The target is the archaeal sulfur reduction protein DsrE.

Target sequence: MKGKEEYIAVVAKDVESQFEALRVALGAVLEEHKSDLYILNHELDFDYMKKICDDCPEEFEDNLEFLTDMRGHLYSNVKENEKYNFTTLSMDEIMKKLKEYNVVIPY

Starting minibinder sequence: MSEEEEAQELKKKLFDAARELASEEEREKIDRAEKKVDELIEKNPSKVIRFLRNLSRGPELIINMITAAEKAPRVLKRKLQ

Predicted structure:
């Protein structure tokens, strides 16, 4: 019997959380859910990802593309993230949107 | 070898290894995830190859990804109707 689809928001609140948050969003897609990624209060930091592993910056970019191909959305309250195809929303708009999800996962 | 065959080979290697590490409950999730990946291979095998290669550092990453939502604290939840 097929499980019930959920709408999930994964929220990264700082640089330390950004990399794993995207992996979690993709994991939800593998479980046949719909998943959006929110990056709050920081510009994505690829130098920090490099400290995790040499290939982690490239993995992150690949994962962003894969998530959007699977109909995930990318949101941020930091305008500079638009260069990575995030849609910029104010924090007020984000808080309203987060109420629309079945599940919100903070990182 | 074709991209579809390459994707299937990489998938089998990673998912078989993940099942060896997994609990019985986790194996059911891995089986569902593998079926979903099969559907994605049919649509775009090259992107699936890139995704699977990014996971090749360890099969436990697959388990971590597919169980993360269940294990994470839930901050906001709406009643289903």
């Amino acid at each position: 019997m097929k499980g019930k689809e959920e709408y999930i928001a994964v929220v990264a609140k700082d640089v330390e959380s950004q990399f794993e948050a995207l992996r979690v969003a993709l994991g939800a897609v593998l479980e046949e859910h719909k998943s959006d990624l929110y990056i709050l209060n920081h510009e994505l930091d690829f130098d920090y990802m490099k400290k995790i592993c040499d290939d982690c910056p490239e993995e992150f970019e690949d994962n962003l593309e894969f998530l959007t191909d699977m109909r995930g959305h990318l949101y941020s309250n930091v305008k500079e993230n638009e260069k990575y195809n995030f849609t910029t929303l104010s924090m007020d708009e984000i808080m309203k949107k987060l109420k629309e999800y079945n599940v919100v996962i903070p990182y | 070898m074709s991209e579809e065959e390459e994707a299937q080979e990489l998938k089998k290697k990673l998912f078989d290894a993940a099942r060896e590490l997994a609990s019985e409950e986790e194996r059911e999730k891995i089986d569902r995830a593998e079926k979903k990946v099969d559907e994605l291979i049919e649509k775009n095998p090259s992107k699936v190859i890139r995704f699977l290669r990014n996971l090749s550092r360890g099969p436990e990453l697959i388990i971590n990804m597919i169980t993360a939502a269940e294990k994470a604290p839930r901050v906001l939840k709406r009643k289903l109707q």

Every structure and binding outcome described here comes from computation, not from experiment.

What happens when the starting binder receives Lys36Glu in helix 2, with Leu61Met and Ala72Val in helix 4? Predicted affinity decreases sharply. Originally, Leu61 rests against the target's Arg23, Ala72 meets its Ile105, and Lys36 grazes its Val29, Leu30 and Glu32. The candidate cannot be placed reliably, so its contacts are unknown, though a glutamate near the target's Glu32 could be repelled.

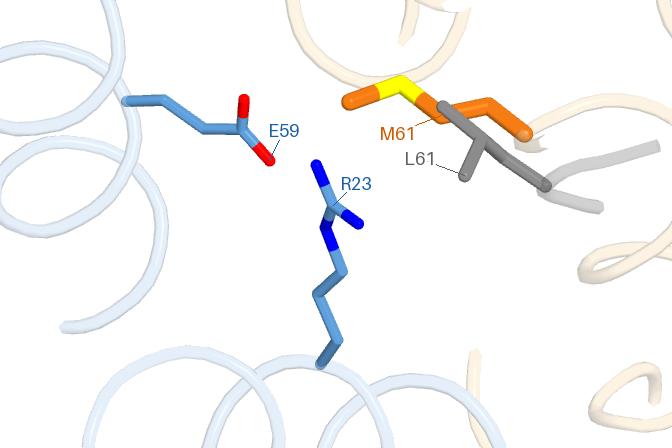
Leu61Met, overlaid on the earlier pose near the target's Arg23 and Glu59, with the old side chain gray, the new one orange and target residues blue. Here and below, any dashes link polar atoms that lie close in one sampled model; some don't hold up in repeat predictions, and the text doesn't count them.

How do Met65Ile and Ala69Pro, both in helix 4, compare with the starting design? The pair is expected to reduce affinity. Met65 lies across the target's Arg23, Leu26 and Gly27, while Ala69 only brushes its Ile8 and Ile105. Branched isoleucine may lack methionine's reach, but without a dependable model of the complex, the two effects cannot be separated.

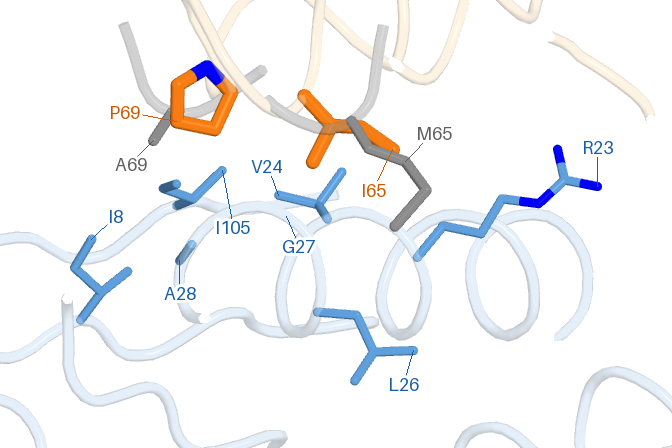
Met65Ile and Ala69Pro, overlaid on the earlier pose near the target's Arg23, Val24, Leu26 and Gly27.

What if Ala69Pro is paired with Leu40Arg in helix 2? This candidate is predicted to bind more weakly than the starting design. Leu40 makes hydrophobic contact with the target's Phe66 and Met70, and arginine brings a charge to that spot. The new binding position is uncertain, leaving the cause unresolved.

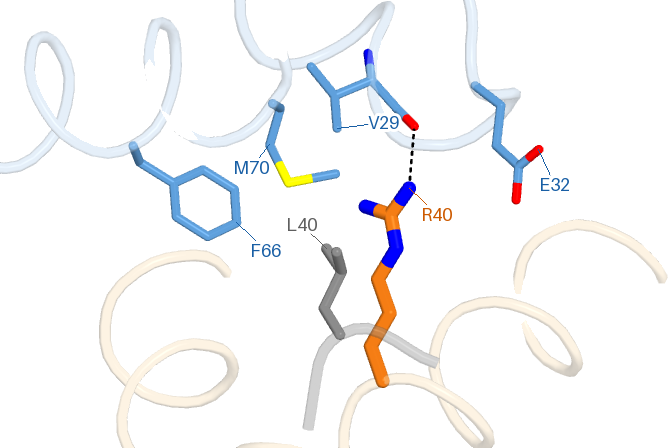
Leu40Arg near the target's Val29, Glu32, Phe66 and Met70.

How does the starting binder respond to Phe51Ala and Asn54Glu in helix 3, plus Leu80Ile in helix 4? The result is a large predicted loss. Phe51 covers the target's Leu26, Leu30 and Phe66, Asn54 touches its Glu59 and hydrogen bonds to its Asp62, and Leu80 meets its Asn102. No trustworthy pose emerges, but removing a ring from a hydrophobic patch and adding an acid among acids are both plausible costs.

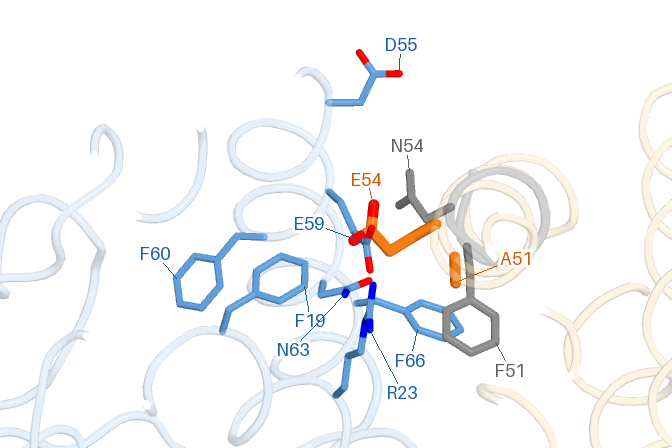
Asn54Glu and Phe51Ala, overlaid on the earlier pose near the target's Glu59, Asn63 and Phe66.

What about Lys36Val in helix 2, with Arg50Lys and Asn54His in helix 3? Predicted affinity increases, making this the best design so far. Val36 settles against the target's Leu30 and Glu32, which lysine only skimmed. His54 keeps the hydrogen bond to the target's Asp62 and spreads its ring along Glu58, Glu59 and Asp62.

These closer fits probably outweigh the costs. Lys50 gives up arginine's salt bridges to the target's Asp62 and Glu65, and helix 4 loses contacts with the target's Val104, Ile105 and Pro106. All three substitutions are carried forward.

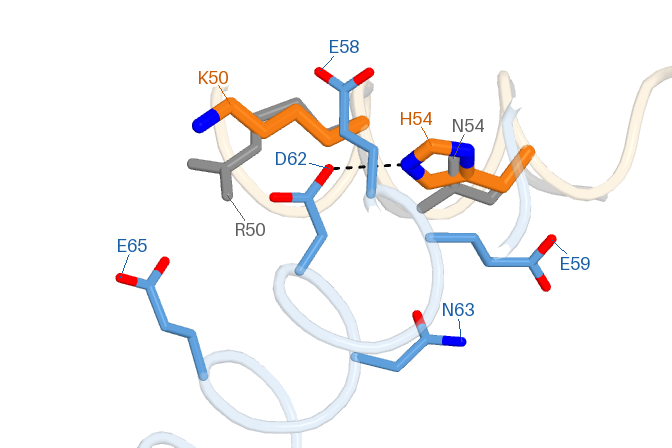
Asn54His and Arg50Lys beside the target's Glu58, Glu59, Asp62 and Glu65.

Where does adding Leu40Asp in helix 2, with Arg74Leu and Lys77Glu in helix 4, lead? The candidate is predicted to bind much worse than the best design so far, and its placement is unclear. Arg74 and Lys77 had only glancing contacts, around the target's Val103 and Lys99 respectively. Aspartate may be a poor replacement for Leu40, since it brings a short, charged group to the target's Phe66 and Met70, near the acidic Asp69.

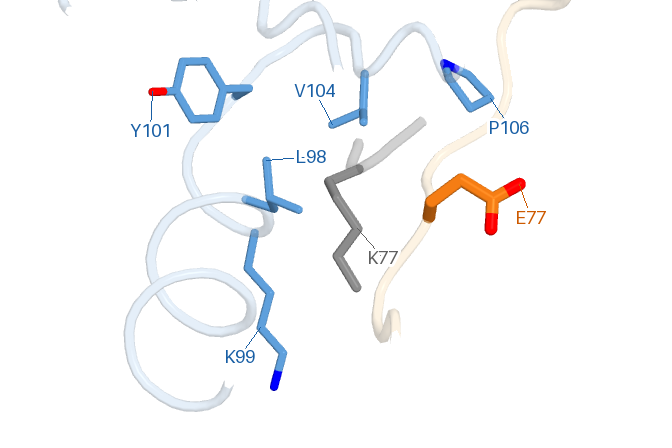
Lys77Glu, overlaid on the earlier pose near the target's Leu98, Lys99, Tyr101 and Val104.

What does Leu40Arg do alone in the design carrying Val36, Lys50 and His54? It is expected to enhance affinity, and it joins the best design so far. Where leucine touched the target's Phe66 and Met70, arginine stays against Met70 and reaches Asp69, forming a salt bridge and a hydrogen bond to its backbone. A long carbon stem with a positive tip seems to suit this border between hydrophobic and acidic surface.

The binder's Lys29 also gains a salt bridge to the target's Glu31, and Arg53 pairs with the target's Glu58 and Asp62. The earlier predicted loss involving Leu40Arg came with a partner substitution and a different background.

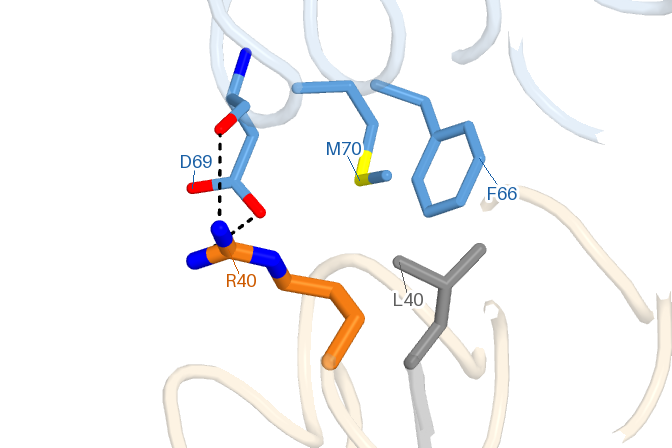
Leu40Arg beside the target's Phe66, Asp69 and Met70.

How does this design fare with Val36Glu in helix 2 and His54Val in helix 3? Predicted affinity decreases steeply, and the modelled arrangement is unreliable. Val36 had been against the target's Leu30 and Glu32, where glutamate risks charge repulsion. At position 54, a valine side chain cannot supply histidine's hydrogen bond to the target's Asp62. Either could contribute.

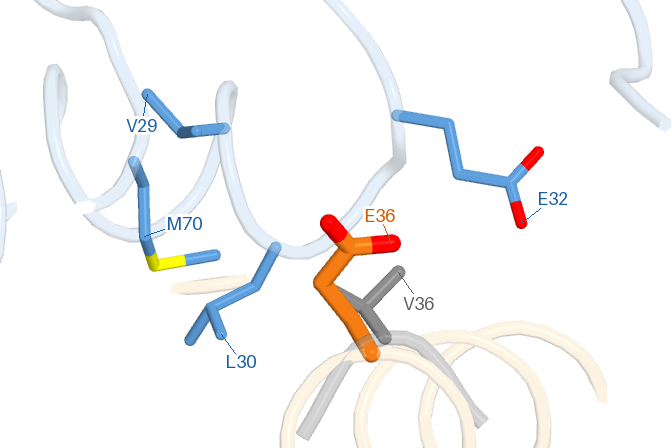
Val36Glu near the target's Val29, Leu30, Glu32 and Met70.

What comes of Leu61Lys, Ala69Pro and Leu80Phe, all in helix 4? Together they give a predicted gain and become part of the best design so far. Leu61 hardly reached the target's Arg23, whereas Lys61 forms a salt bridge with its Glu59. Pro69 nestles against the target's Val24, Gly27 and Ala28, a shallow surface that its compact ring may fill better than alanine. The binder's Asn64 adds a backbone hydrogen bond with the target's Arg23.

Phe80 makes no lasting contact, replacing a leucine that just grazed the target's Lys99. Pro69 appeared in two earlier predicted losses, so its value may depend on its neighbours.

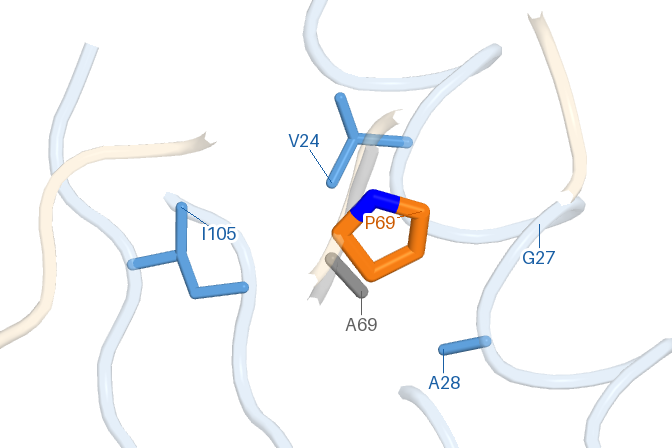
Ala69Pro beside the target's Val24, Gly27, Ala28 and Ile105.

What is the effect of Ile30Leu and Val36Arg in helix 2, with Asn44Asp in the following loop? Predicted affinity is about the same, and the candidate is not adopted. Arg36 keeps valine's contact with the target's Leu30 and extends to its Glu32 and Met70. However, Asp44 trades a hydrogen bond to the target's Asp69 for two negative charges close together, so the effects may cancel. The binder's position 30 stays clear of the target.

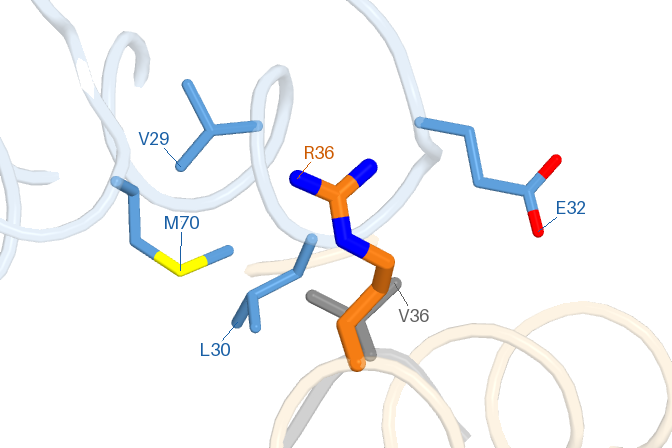
Val36Arg beside the target's Val29, Leu30, Glu32 and Met70.

How do Lys47Glu, Lys50Arg and Phe51Ile work out in helix 3? They are expected to reduce affinity greatly, and no clear binding mode is found. In the best design so far, Lys47 lies along the target's Glu65 and Asp69, Lys50 now bridges to its Glu65, and Phe51 covers its Leu26, Leu30 and Phe66. Reversing the charge at 47 and losing the ring at 51 are likelier causes than the conservative swap at 50.

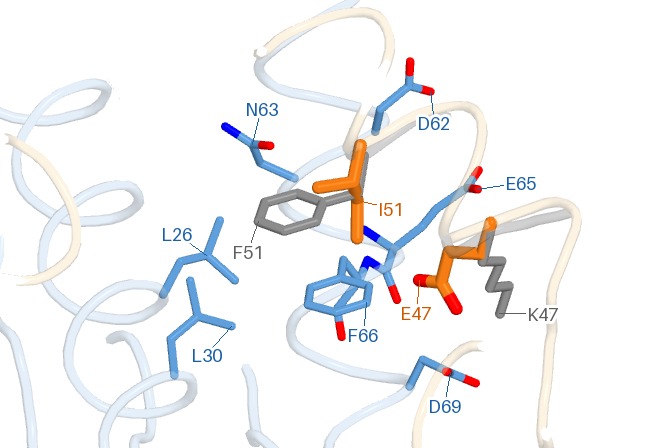
Phe51Ile and Lys47Glu, overlaid on the earlier pose near the target's Leu26, Leu30, Glu65, Phe66 and Asp69.

What follows from Lys47Tyr and His54Asn in helix 3, with Leu76Tyr in helix 4? The candidate is predicted to bind worse. Tyr47 keeps contact with the target's Asp69 but loses Glu65. Asn54 still hydrogen bonds to the target's Asp62, yet no longer reaches Glu58. Tyr76 sits more firmly against the target's Val103 than leucine did, apparently too little to offset the thinner coverage of the acidic surface.

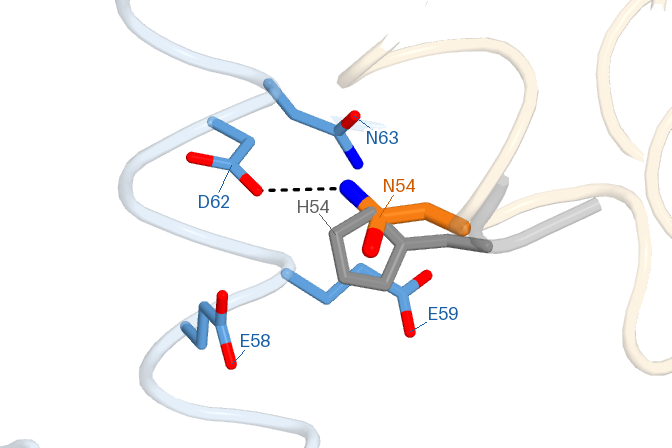
His54Asn beside the target's Glu58, Glu59, Asp62 and Asn63.

What about Val37Ala and Arg40Gln in helix 2, together with Lys50Arg in helix 3? A large predicted loss follows. Gln40 touches the target's Phe66 and Met70 but cannot keep the salt bridge to its Asp69. Arg50 pairs with the target's Asp62 instead of Glu65, and Ala37 loses valine's faint contact with the target's Leu30. The binder's Lys29 and Lys61 also lose their salt bridges, suggesting a broad weakening of charge pairing.

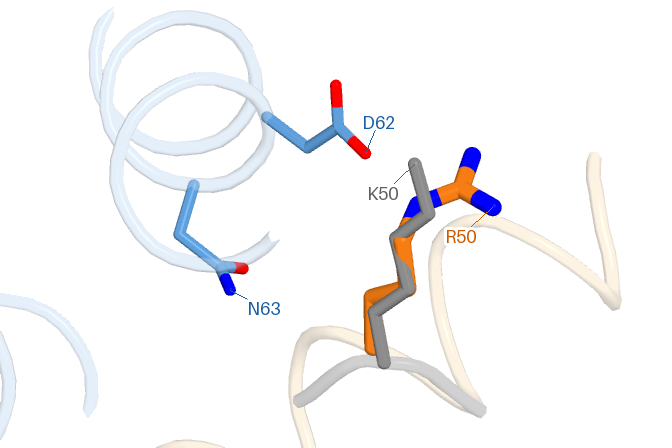
Lys50Arg near the target's Asp62 and Asn63, with the old binder overlaid on the new pose.

How much do Val36Ala in helix 2 and Arg53Lys in helix 3 matter? Predicted affinity decreases markedly. Val36 had rested against the target's Leu30, and Arg53 had formed a salt bridge with its Asp62. Alanine offers less hydrophobic surface and lysine fewer hydrogen bond donors, but with the pose in doubt, the size of the effect remains unexplained.

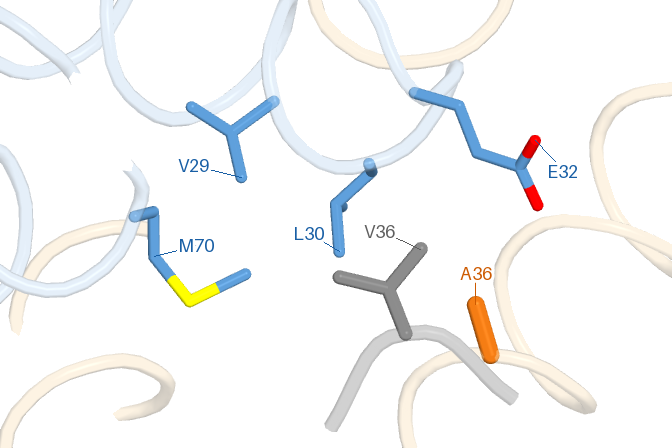
Val36Ala near the target's Val29, Leu30, Glu32 and Met70.

What happens with Arg40Met, Lys50Ser and Lys77Tyr, in helices 2, 3 and 4 respectively? The binder is predicted to bind far more weakly. It shifts on the target, with Met40 touching Phe66 in place of Asp69 and Met70. Ser50 hydrogen bonds to the target's Asp62 but gives up the salt bridge to its Glu65. Tyr77, like lysine, meets the target's Val104. Removing two positive charges from the side facing the target's acids may let the binder slide.

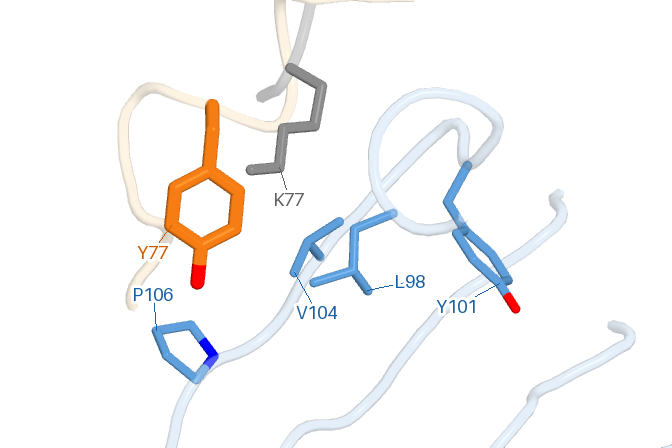
Lys77Tyr near the target's Leu98, Tyr101, Val104 and Pro106.

What do Lys29Leu in helix 2 and Pro73Tyr in helix 4 bring? This candidate is predicted to bind more tightly and becomes the best design so far. Tyr73 lays its larger side chain against the target's Val103, where proline only skimmed the neighbouring strand residues. Leu29 still touches the target's Glu31 but loses the salt bridge. Meanwhile, the binder's Arg32 moves against the target's Glu31 and Glu32 and gains a salt bridge to the latter, which may compensate.

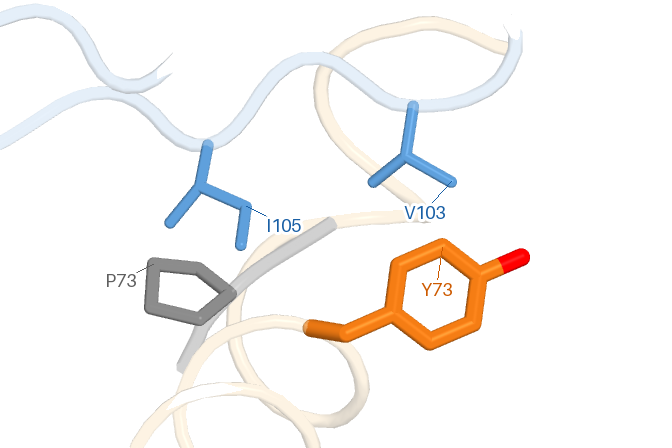
Pro73Tyr near the target's Val103 and Ile105, with the old binder overlaid on the new pose.

How does that design take Leu21Ile in helix 1 and Met65Ile in helix 4? The outcome is a predicted loss. Position 21 stays off the interface, while Ile65 keeps the target's Arg23 and Leu26 but misses Leu30, which methionine reached. The binder's Leu29 and Arg32 also lose their close fit. Both candidates containing Ile65 fare worse in the predictions, hinting that a long, flexible side chain suits this spot, though neither isolates it.

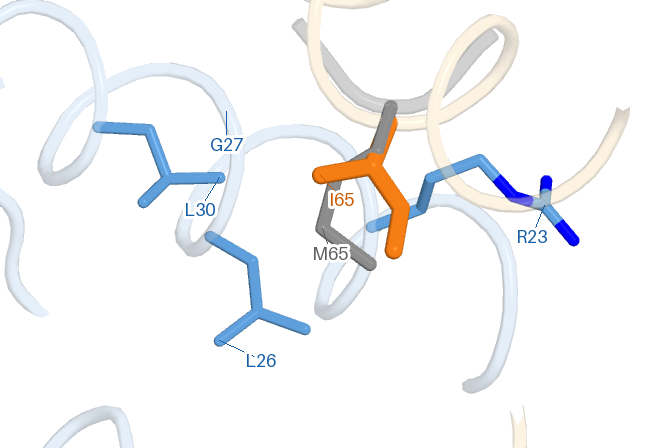
Met65Ile beside the target's Arg23, Leu26, Gly27 and Leu30.

What results from Leu14Ala, Glu24Pro and Glu60Gln, in helices 1, 2 and 4 respectively? They are expected to reduce affinity substantially. None of these positions holds a contact with the target before or after, so direct interactions do not explain it. The binder's Leu29 and Arg32 lose their fit against the target's Glu31 and Glu32, perhaps because the substitutions disturb how the helices sit together.

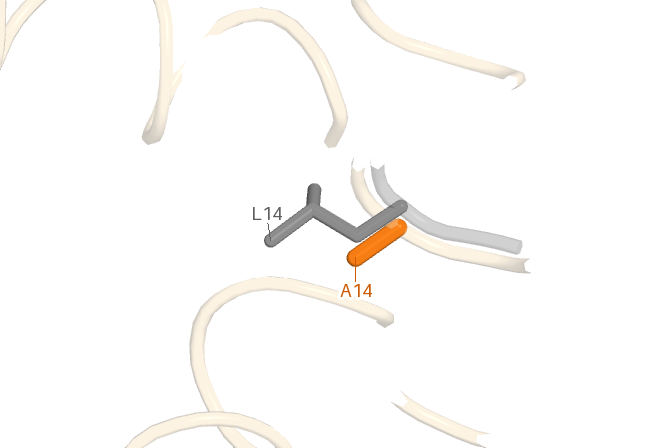
Leu14Ala, with no target residue close enough to be drawn.

The best design overall carries Lys29Leu, Lys36Val, Leu40Arg, Arg50Lys, Asn54His, Leu61Lys, Ala69Pro, Pro73Tyr and Leu80Phe. It is predicted to bind far better than the starting design, with a confidently modelled interface.

Final sequence: MSEEEEAQELKKKLFDAARELASEEERELIDRAEKVVDERIEKNPSKVIKFLRHLSRGPEKIINMITAPEKAYRVLKRKFQ

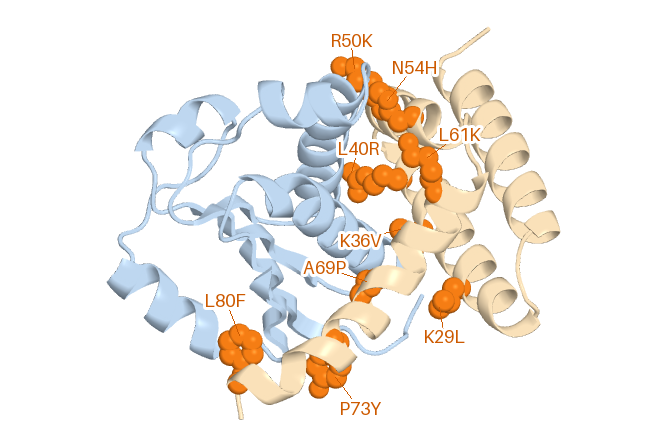
The final complex, with the target pale blue, the binder pale orange and side chains that differ from the start as orange spheres.

Against this target, the predictions favor a hydrophobic centre bordered by positive charge. In the centre, the binder's aromatic Phe51, flexible Met65, Ile66 and Val36 gather around the target's Leu30, with Phe51 also covering its Phe66. Compact Pro69 fits the target's Val24, Gly27 and Ala28, while Ala72, Tyr73 and Leu76 provide nonpolar contact with its Val103, Ile105 and Pro106.

Around the edge, the favored side chains are long and basic. The binder's Arg40, the only substitution tested alone, spans the target's Phe66, Met70 and Asp69. The binder's Lys47, Lys50, Arg53, Arg57 and Lys61 line the target's acidic stretch from Asp55 to Asp69, with His54 adding a ring and a hydrogen bond. Its Arg32 pairs with the target's Glu31 and Glu32.

The predictions argue against acids at binder positions 36, 40, 47 and 54, against shrinking Val36, Phe51 or Met65, and against removing the charge at 40. They also favor care with residues that never touch the target. These cautions come from combined substitutions, so each is an inference about the individual position.